# Mutating a minibinder against a spore germination immunoglobulin-like domain

The target comes from the bacterial spore germination immunoglobulin-like domain-containing protein of Solirubrobacter ginsenosidimutans.

Target sequence: MLRVTVAAPVKLKTNRSSTRNKRSIKFTGSVPGAPKDARARVDLQAWAGRWVTFASATVRNGAFASSYTFTRTFSPTTYRFRAVLPSDPDFPYAAGKSREVHVRVRP

Starting minibinder, 82 residues: SARARIEAAYRRLLAELLRESPHPTAQQVLAFAQRLAGHFEAVRSEVSRAEFREMLREIERQAYRDLGGYTVRFILDGEPPQ

The predicted pose of the binder on its target:
């Protein structure tokens, strides 16, 4: 009765660690164990008292990308981001998640 | 010993996996880990629950190192999947 789960690593980075309101940042990442032709989707999340998904990206050739535009930063704020590969109901594995990426944003 | 048998099974199954697929997919890693779970079940009655858990966690750490950072978790009955 020993159950097994497997999660692939998920990596996430941004093109900068700081920016200003009304500007965009780019997210890039990878899922090193994803099959080349898999239709995996990655959820991009930001912390707002809970993890909130703001975008979904398709993994192609083990890589994914997205962007985010800050529009409501009216005082200096550090945002916490992560990427999550959701669990797949077709086979038993746990969701993979990246380390947090922090972005400082000024008005 | 139970530990020696698990280590031997791990090394045989890992070599087979990597020979067939040097960059295994999550599905291939899952199948490898499920086969290894069978070997764990075969020795489960030979060791204490605490020693069995230690053996599981050691293999999880080895798999993380040997399989490019895949996270393999063996879940004991009545424990959360963390």

The site centres on the target's strand from Arg3 to Ala7. The binder lays its own strand alongside, with Thr71, Arg73 and Ile75 making backbone hydrogen bonds to target Ala7, Thr5 and Arg3, respectively. At one end, a largely hydrophobic binder pocket surrounds target Leu2. At the other, the binder's second helix and Tyr70 cover target Val6 and nearby loops.

All structures and effects on binding here are computed by a structure prediction model, not measured. Each candidate is built on the baseline, the best design so far, and compared with it.

## A26I

A26I is predicted to strengthen binding. Ala26, in the binder's second helix, only grazes target Val6 and Gly33. Isoleucine rests against target Val6, Ala8 and Tyr93, and its backbone hydrogen bonds to that of Gly33. Binder Leu30 loses contact with target Val4, but better filling of this hydrophobic patch probably outweighs that. Ile26 joins the baseline.

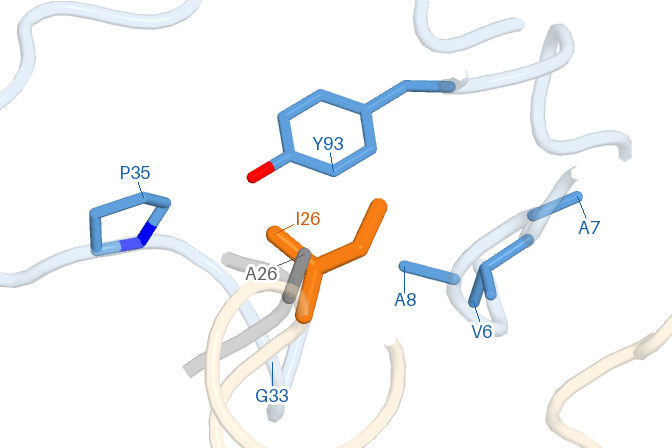
A26I beside target Val6, Ala8, Gly33 and Tyr93, with the old side chain gray, the new one orange and target residues blue. Here and below, any dashes link polar atoms that lie close in one sampled model; the text goes by what most predictions agree on, which may be fewer bonds.

## L30K + I75Y

The L30K + I75Y candidate is predicted to bind worse. On the second helix, Leu30 touches target Val6, Pro92 and Tyr93, whereas lysine keeps only Val6. On the binder's strand, Tyr75 preserves isoleucine's contacts with target Arg3 and adds Thr5. A charge in a nonpolar patch is the likelier problem, though the pair cannot establish that.

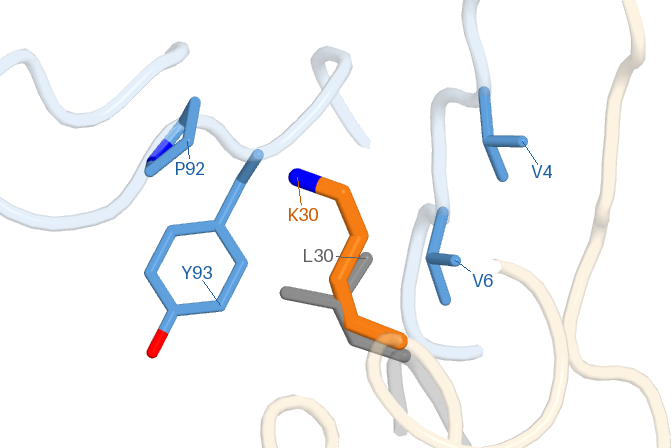
L30K with target Val4, Val6, Pro92 and Tyr93.

## I26K + F74W

Together, I26K + F74W are expected to hurt. Lys26 still reaches target Val6 and Tyr93 but gives up Ala8 and the backbone bond to Gly33. Trp74, on the binder's strand, meets target Leu2 and Val4 just as phenylalanine does. The cost could come from lysine's charge, tryptophan's bulk or both.

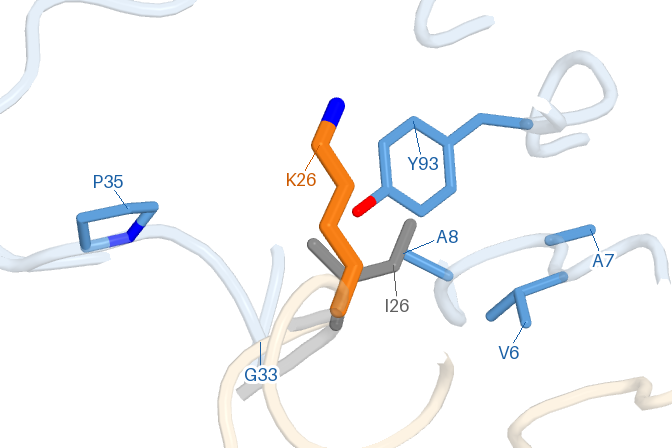
I26K among target Val6, Ala8, Gly33 and Tyr93.

## Y70F + R73P

Y70F + R73P is predicted to be neutral. In the loop before the binder's strand, Phe70 retains tyrosine's contacts with target Val6, Ala8 and Pro9 and adds Ala7 and Gly33. Pro73 keeps a backbone bond to target Thr5 and also leans against it. Elsewhere, binder Ala33 gains target Val4, while binder Ile26 loses target Ala8. Proline generally fits strands poorly, so a gain and a cost may cancel. Neither mutation is kept.

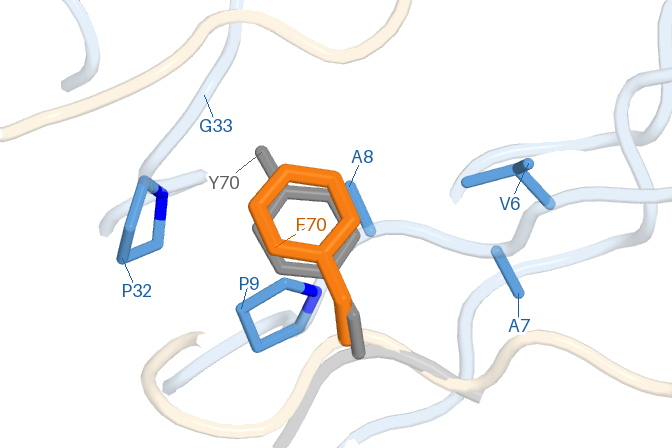
Y70F near target Val6, Ala7, Ala8, Pro9 and Gly33.

## R73K

R73K leaves predicted binding about the same. Both residues bond to target Thr5 through the backbone, which plausibly makes one long, positive side chain as good as the other.

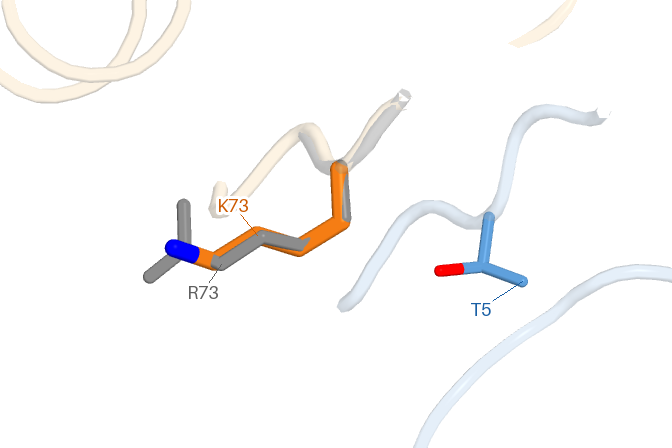
R73K opposite target Thr5.

## R44K + Q82W

The predicted effect of R44K + Q82W is negligible. Arg44, on the second helix, brushes target Met1 and Leu2, and lysine makes no lasting contact. At the binder's C terminus, neither glutamine nor tryptophan engages the target steadily, so little seems to be at stake.

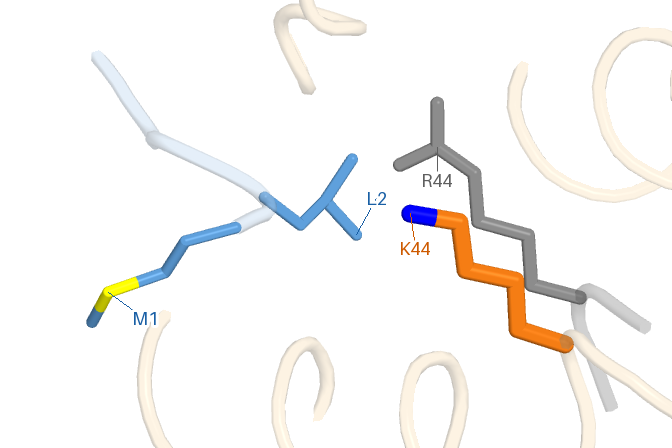
R44K near target Met1 and Leu2.

## I26T + R44F

I26T + R44F is predicted to be deleterious. Thr26 holds on to target Val6, Tyr93 and the Gly33 bond but loses Ala8. Phe44 settles against target Met1, and binder Leu30 regains target Val4. Threonine is branched like isoleucine but smaller and more polar, so it may suit the patch less well, although Phe44 could also be responsible.

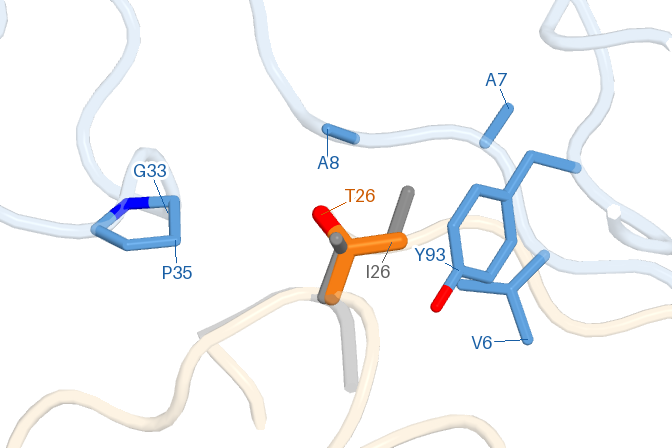
I26T with target Val6, Ala8, Gly33 and Tyr93.

## E41Y + I75V

Little change in binding is expected from E41Y + I75V. Glu41, on the second helix, touches target Leu2 and hydrogen bonds to its backbone. Tyrosine does neither, and binder Phe52 also loses that leucine. Val75 preserves the backbone bond and packing with target Arg3. The contacts do not explain why the losses are tolerated.

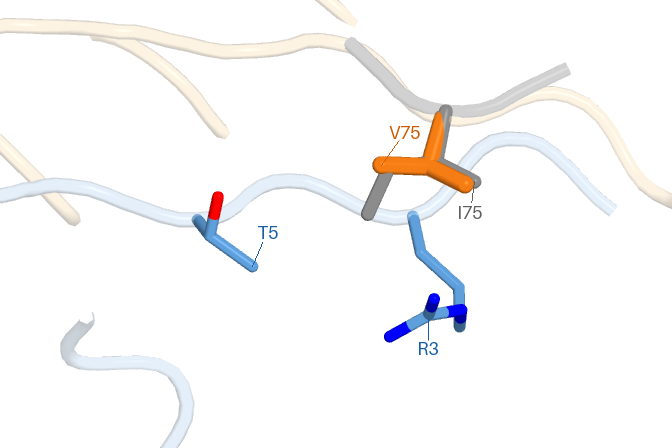
I75V opposite target Arg3 and Thr5.

## E41M + Y70R

E41M + Y70R is predicted to weaken binding greatly. The binder can no longer be placed reliably on the target, so its new contacts are unknown. Methionine's side chain cannot reproduce glutamate's hydrogen bond to target Leu2, and arginine brings a charge where Tyr70 covers target Val6, Ala8 and Pro9. Since the previous candidate tolerates losing Glu41, suspicion falls on Arg70, without proof.

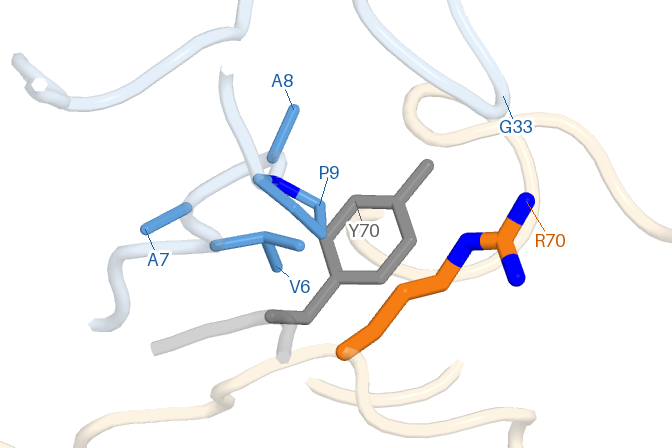
Y70R with target Val6, Ala8, Pro9 and Gly33.

## Q27E + T71E

For Q27E + T71E, the prediction is neutral. Binder residue 27, on the second helix, only skims target Pro35 and Tyr93 in either form, and Glu71 keeps threonine's backbone bond to target Ala7. Both new charges probably remain exposed to water.

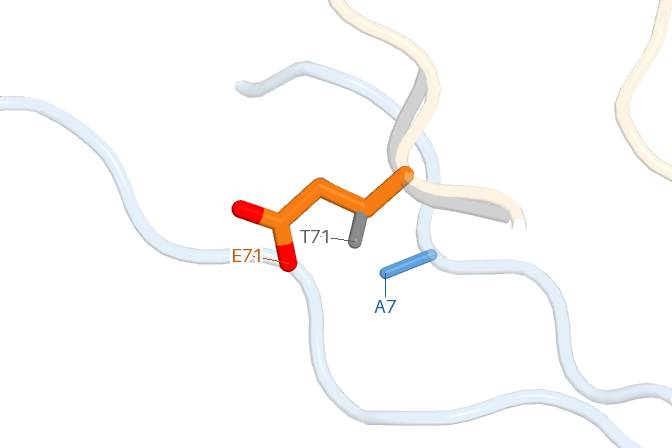
T71E opposite target Ala7.

## I75F

I75F is expected to neither help nor hurt. Phenylalanine keeps the backbone bond and side-chain contact with target Arg3 and extends to Thr5. Covering more of these polar residues apparently offers little.

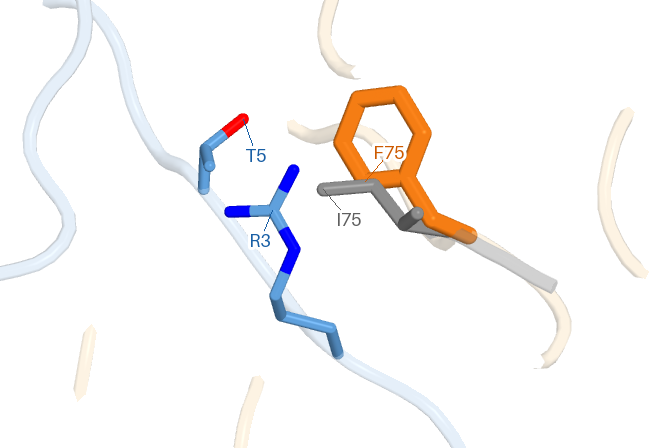
I75F beside target Arg3 and Thr5.

## R44I

With R44I, predicted binding is essentially unchanged. Isoleucine drops arginine's faint contact with target Met1 and Leu2, while binder Asp77 gains a backbone bond to target Met1. Position 44 again looks peripheral, and the baseline still carries only A26I.

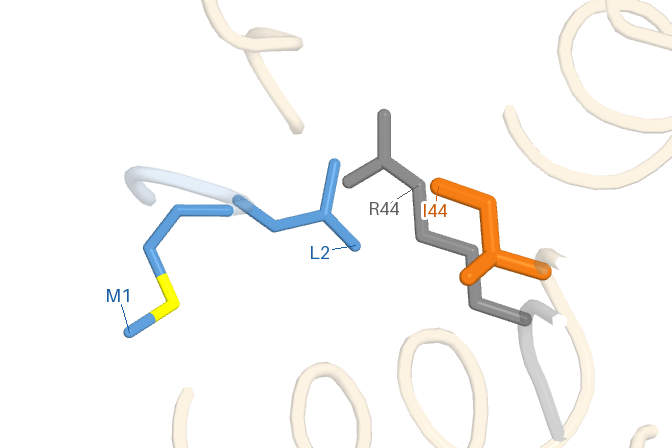
R44I near target Met1 and Leu2.

## F52W + V72A

The predicted effect of F52W + V72A is negative. On the third helix, Trp52 contacts target Leu2 as phenylalanine does. On the binder's strand, Val72 lightly touches target Val4, Thr5 and Val6. Alanine loses Val4, which binder Gln34 now reaches. Tryptophan may crowd the pocket, or alanine may support the strand less well than valine.

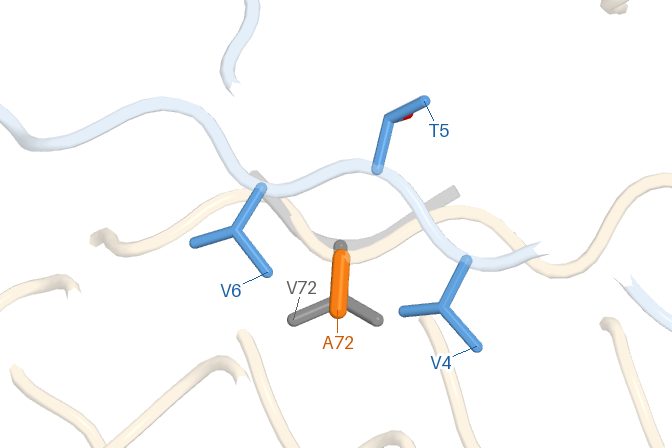
V72A alongside target Val4, Thr5 and Val6.

## L30R

On its own, L30R is predicted to weaken binding. Arginine keeps target Val6 and Tyr93 but trades leucine's packing against Pro92 for a hydrogen bond to that residue's backbone. Binder Gln34 also picks up target Val4. Along with the lysine candidate, this suggests that the patch prefers compact nonpolar cover to a long, charged side chain.

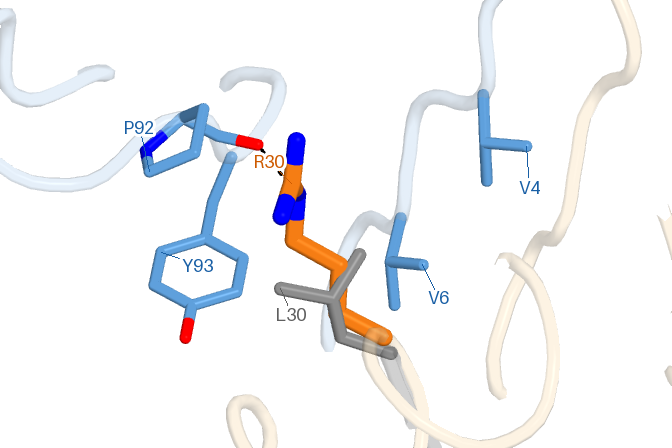
L30R among target Val4, Val6, Pro92 and Tyr93.

## Q27N + F74Y

Q27N + F74Y is predicted to bind about as well as the baseline. Asn27 turns glutamine's glancing contact with target Tyr93 into a hydrogen bond, and Tyr74 keeps phenylalanine's contacts with target Leu2 and Val4. A hydrogen bond at the rim competes with water, which may explain the lack of gain.

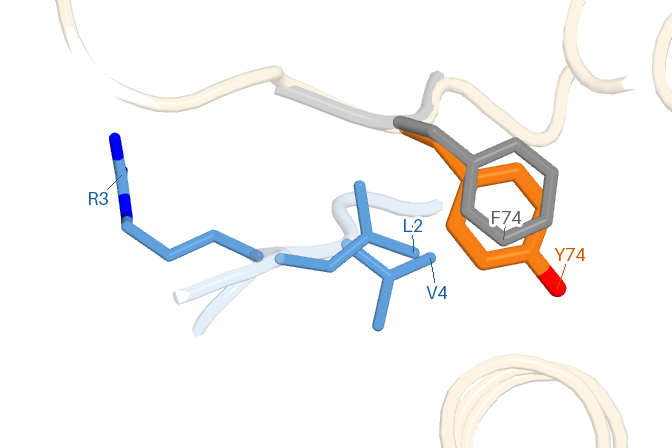
F74Y beside target Leu2, Arg3 and Val4.

## Y70F + T71I

Y70F + T71I is predicted to bind far better. Phe70 covers target Val6, Ala8 and Pro9 as tyrosine does and adds Gly33, while Ile71 keeps the backbone bond to target Ala7. Removing the hydroxyl may let the ring sit more snugly, and isoleucine is well suited to a strand.

Neither mutation is tested alone, and Y70F with R73P is predicted to be neutral. Proline may mask a benefit there, Ile71 may supply it here, or Phe70 and Ile71 may cooperate. Both enter the baseline.

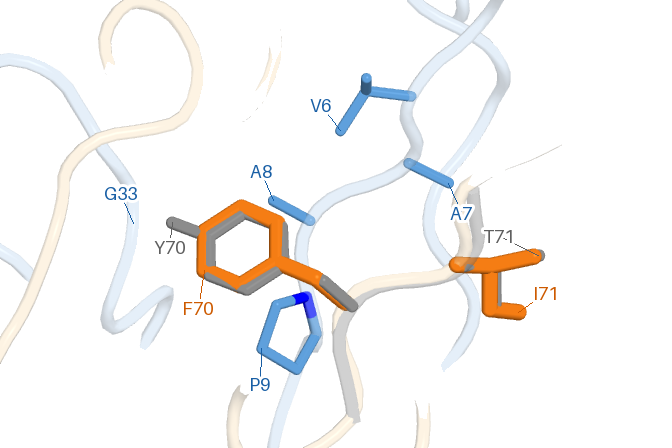
Y70F + T71I with target Val6, Ala7, Ala8, Pro9 and Gly33.

## A26I + Y70F + T71I

The best design overall carries these three mutations. It is predicted to bind far better than the start, with a confidently modelled interface.

Final sequence: SARARIEAAYRRLLAELLRESPHPTIQQVLAFAQRLAGHFEAVRSEVSRAEFREMLREIERQAYRDLGGFIVRFILDGEPPQ

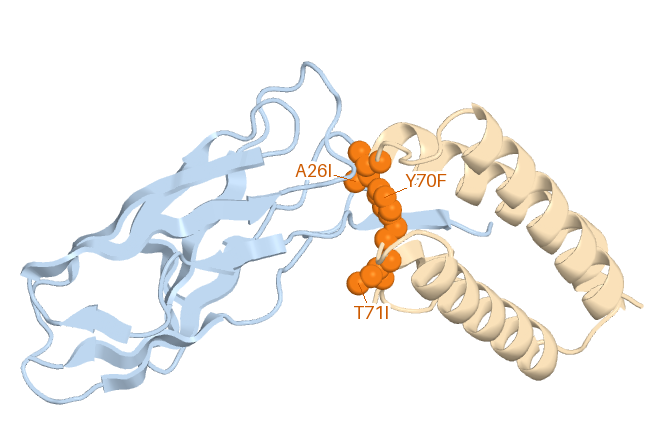
The whole final complex, with the target pale blue, the binder pale orange and the side chains that differ from the start as orange spheres.

## What this target wants from a binder

The predictions favor a paired strand with hydrophobic cover at both ends. Binder positions 71, 73 and 75 supply the backbone bonds and tolerate various side chains, with isoleucine at 71 in the best design.

Around target Val6, they favor nonpolar binder residues: Ile26 and Leu30 toward target Tyr93, and Phe70, paired with Ile71, over target Ala8 and Pro9. Target Leu2 sits among binder Ala37, Phe40, Phe52, Leu56, Phe74 and Leu76, while the hydrogen bond from binder Glu41 appears dispensable.

The main thing to avoid is positive charge in the patch around target Val6. That is seen directly at binder position 30 and suggested by paired mutations at 26 and 70. Threonine at 26, phenylalanine at 44, tryptophan at 52 or 74 and alanine at 72 appear only in pairs predicted to hurt, so they warrant caution. Extra contacts at the rim, from binder positions 27 or 75, bring no evident predicted gain.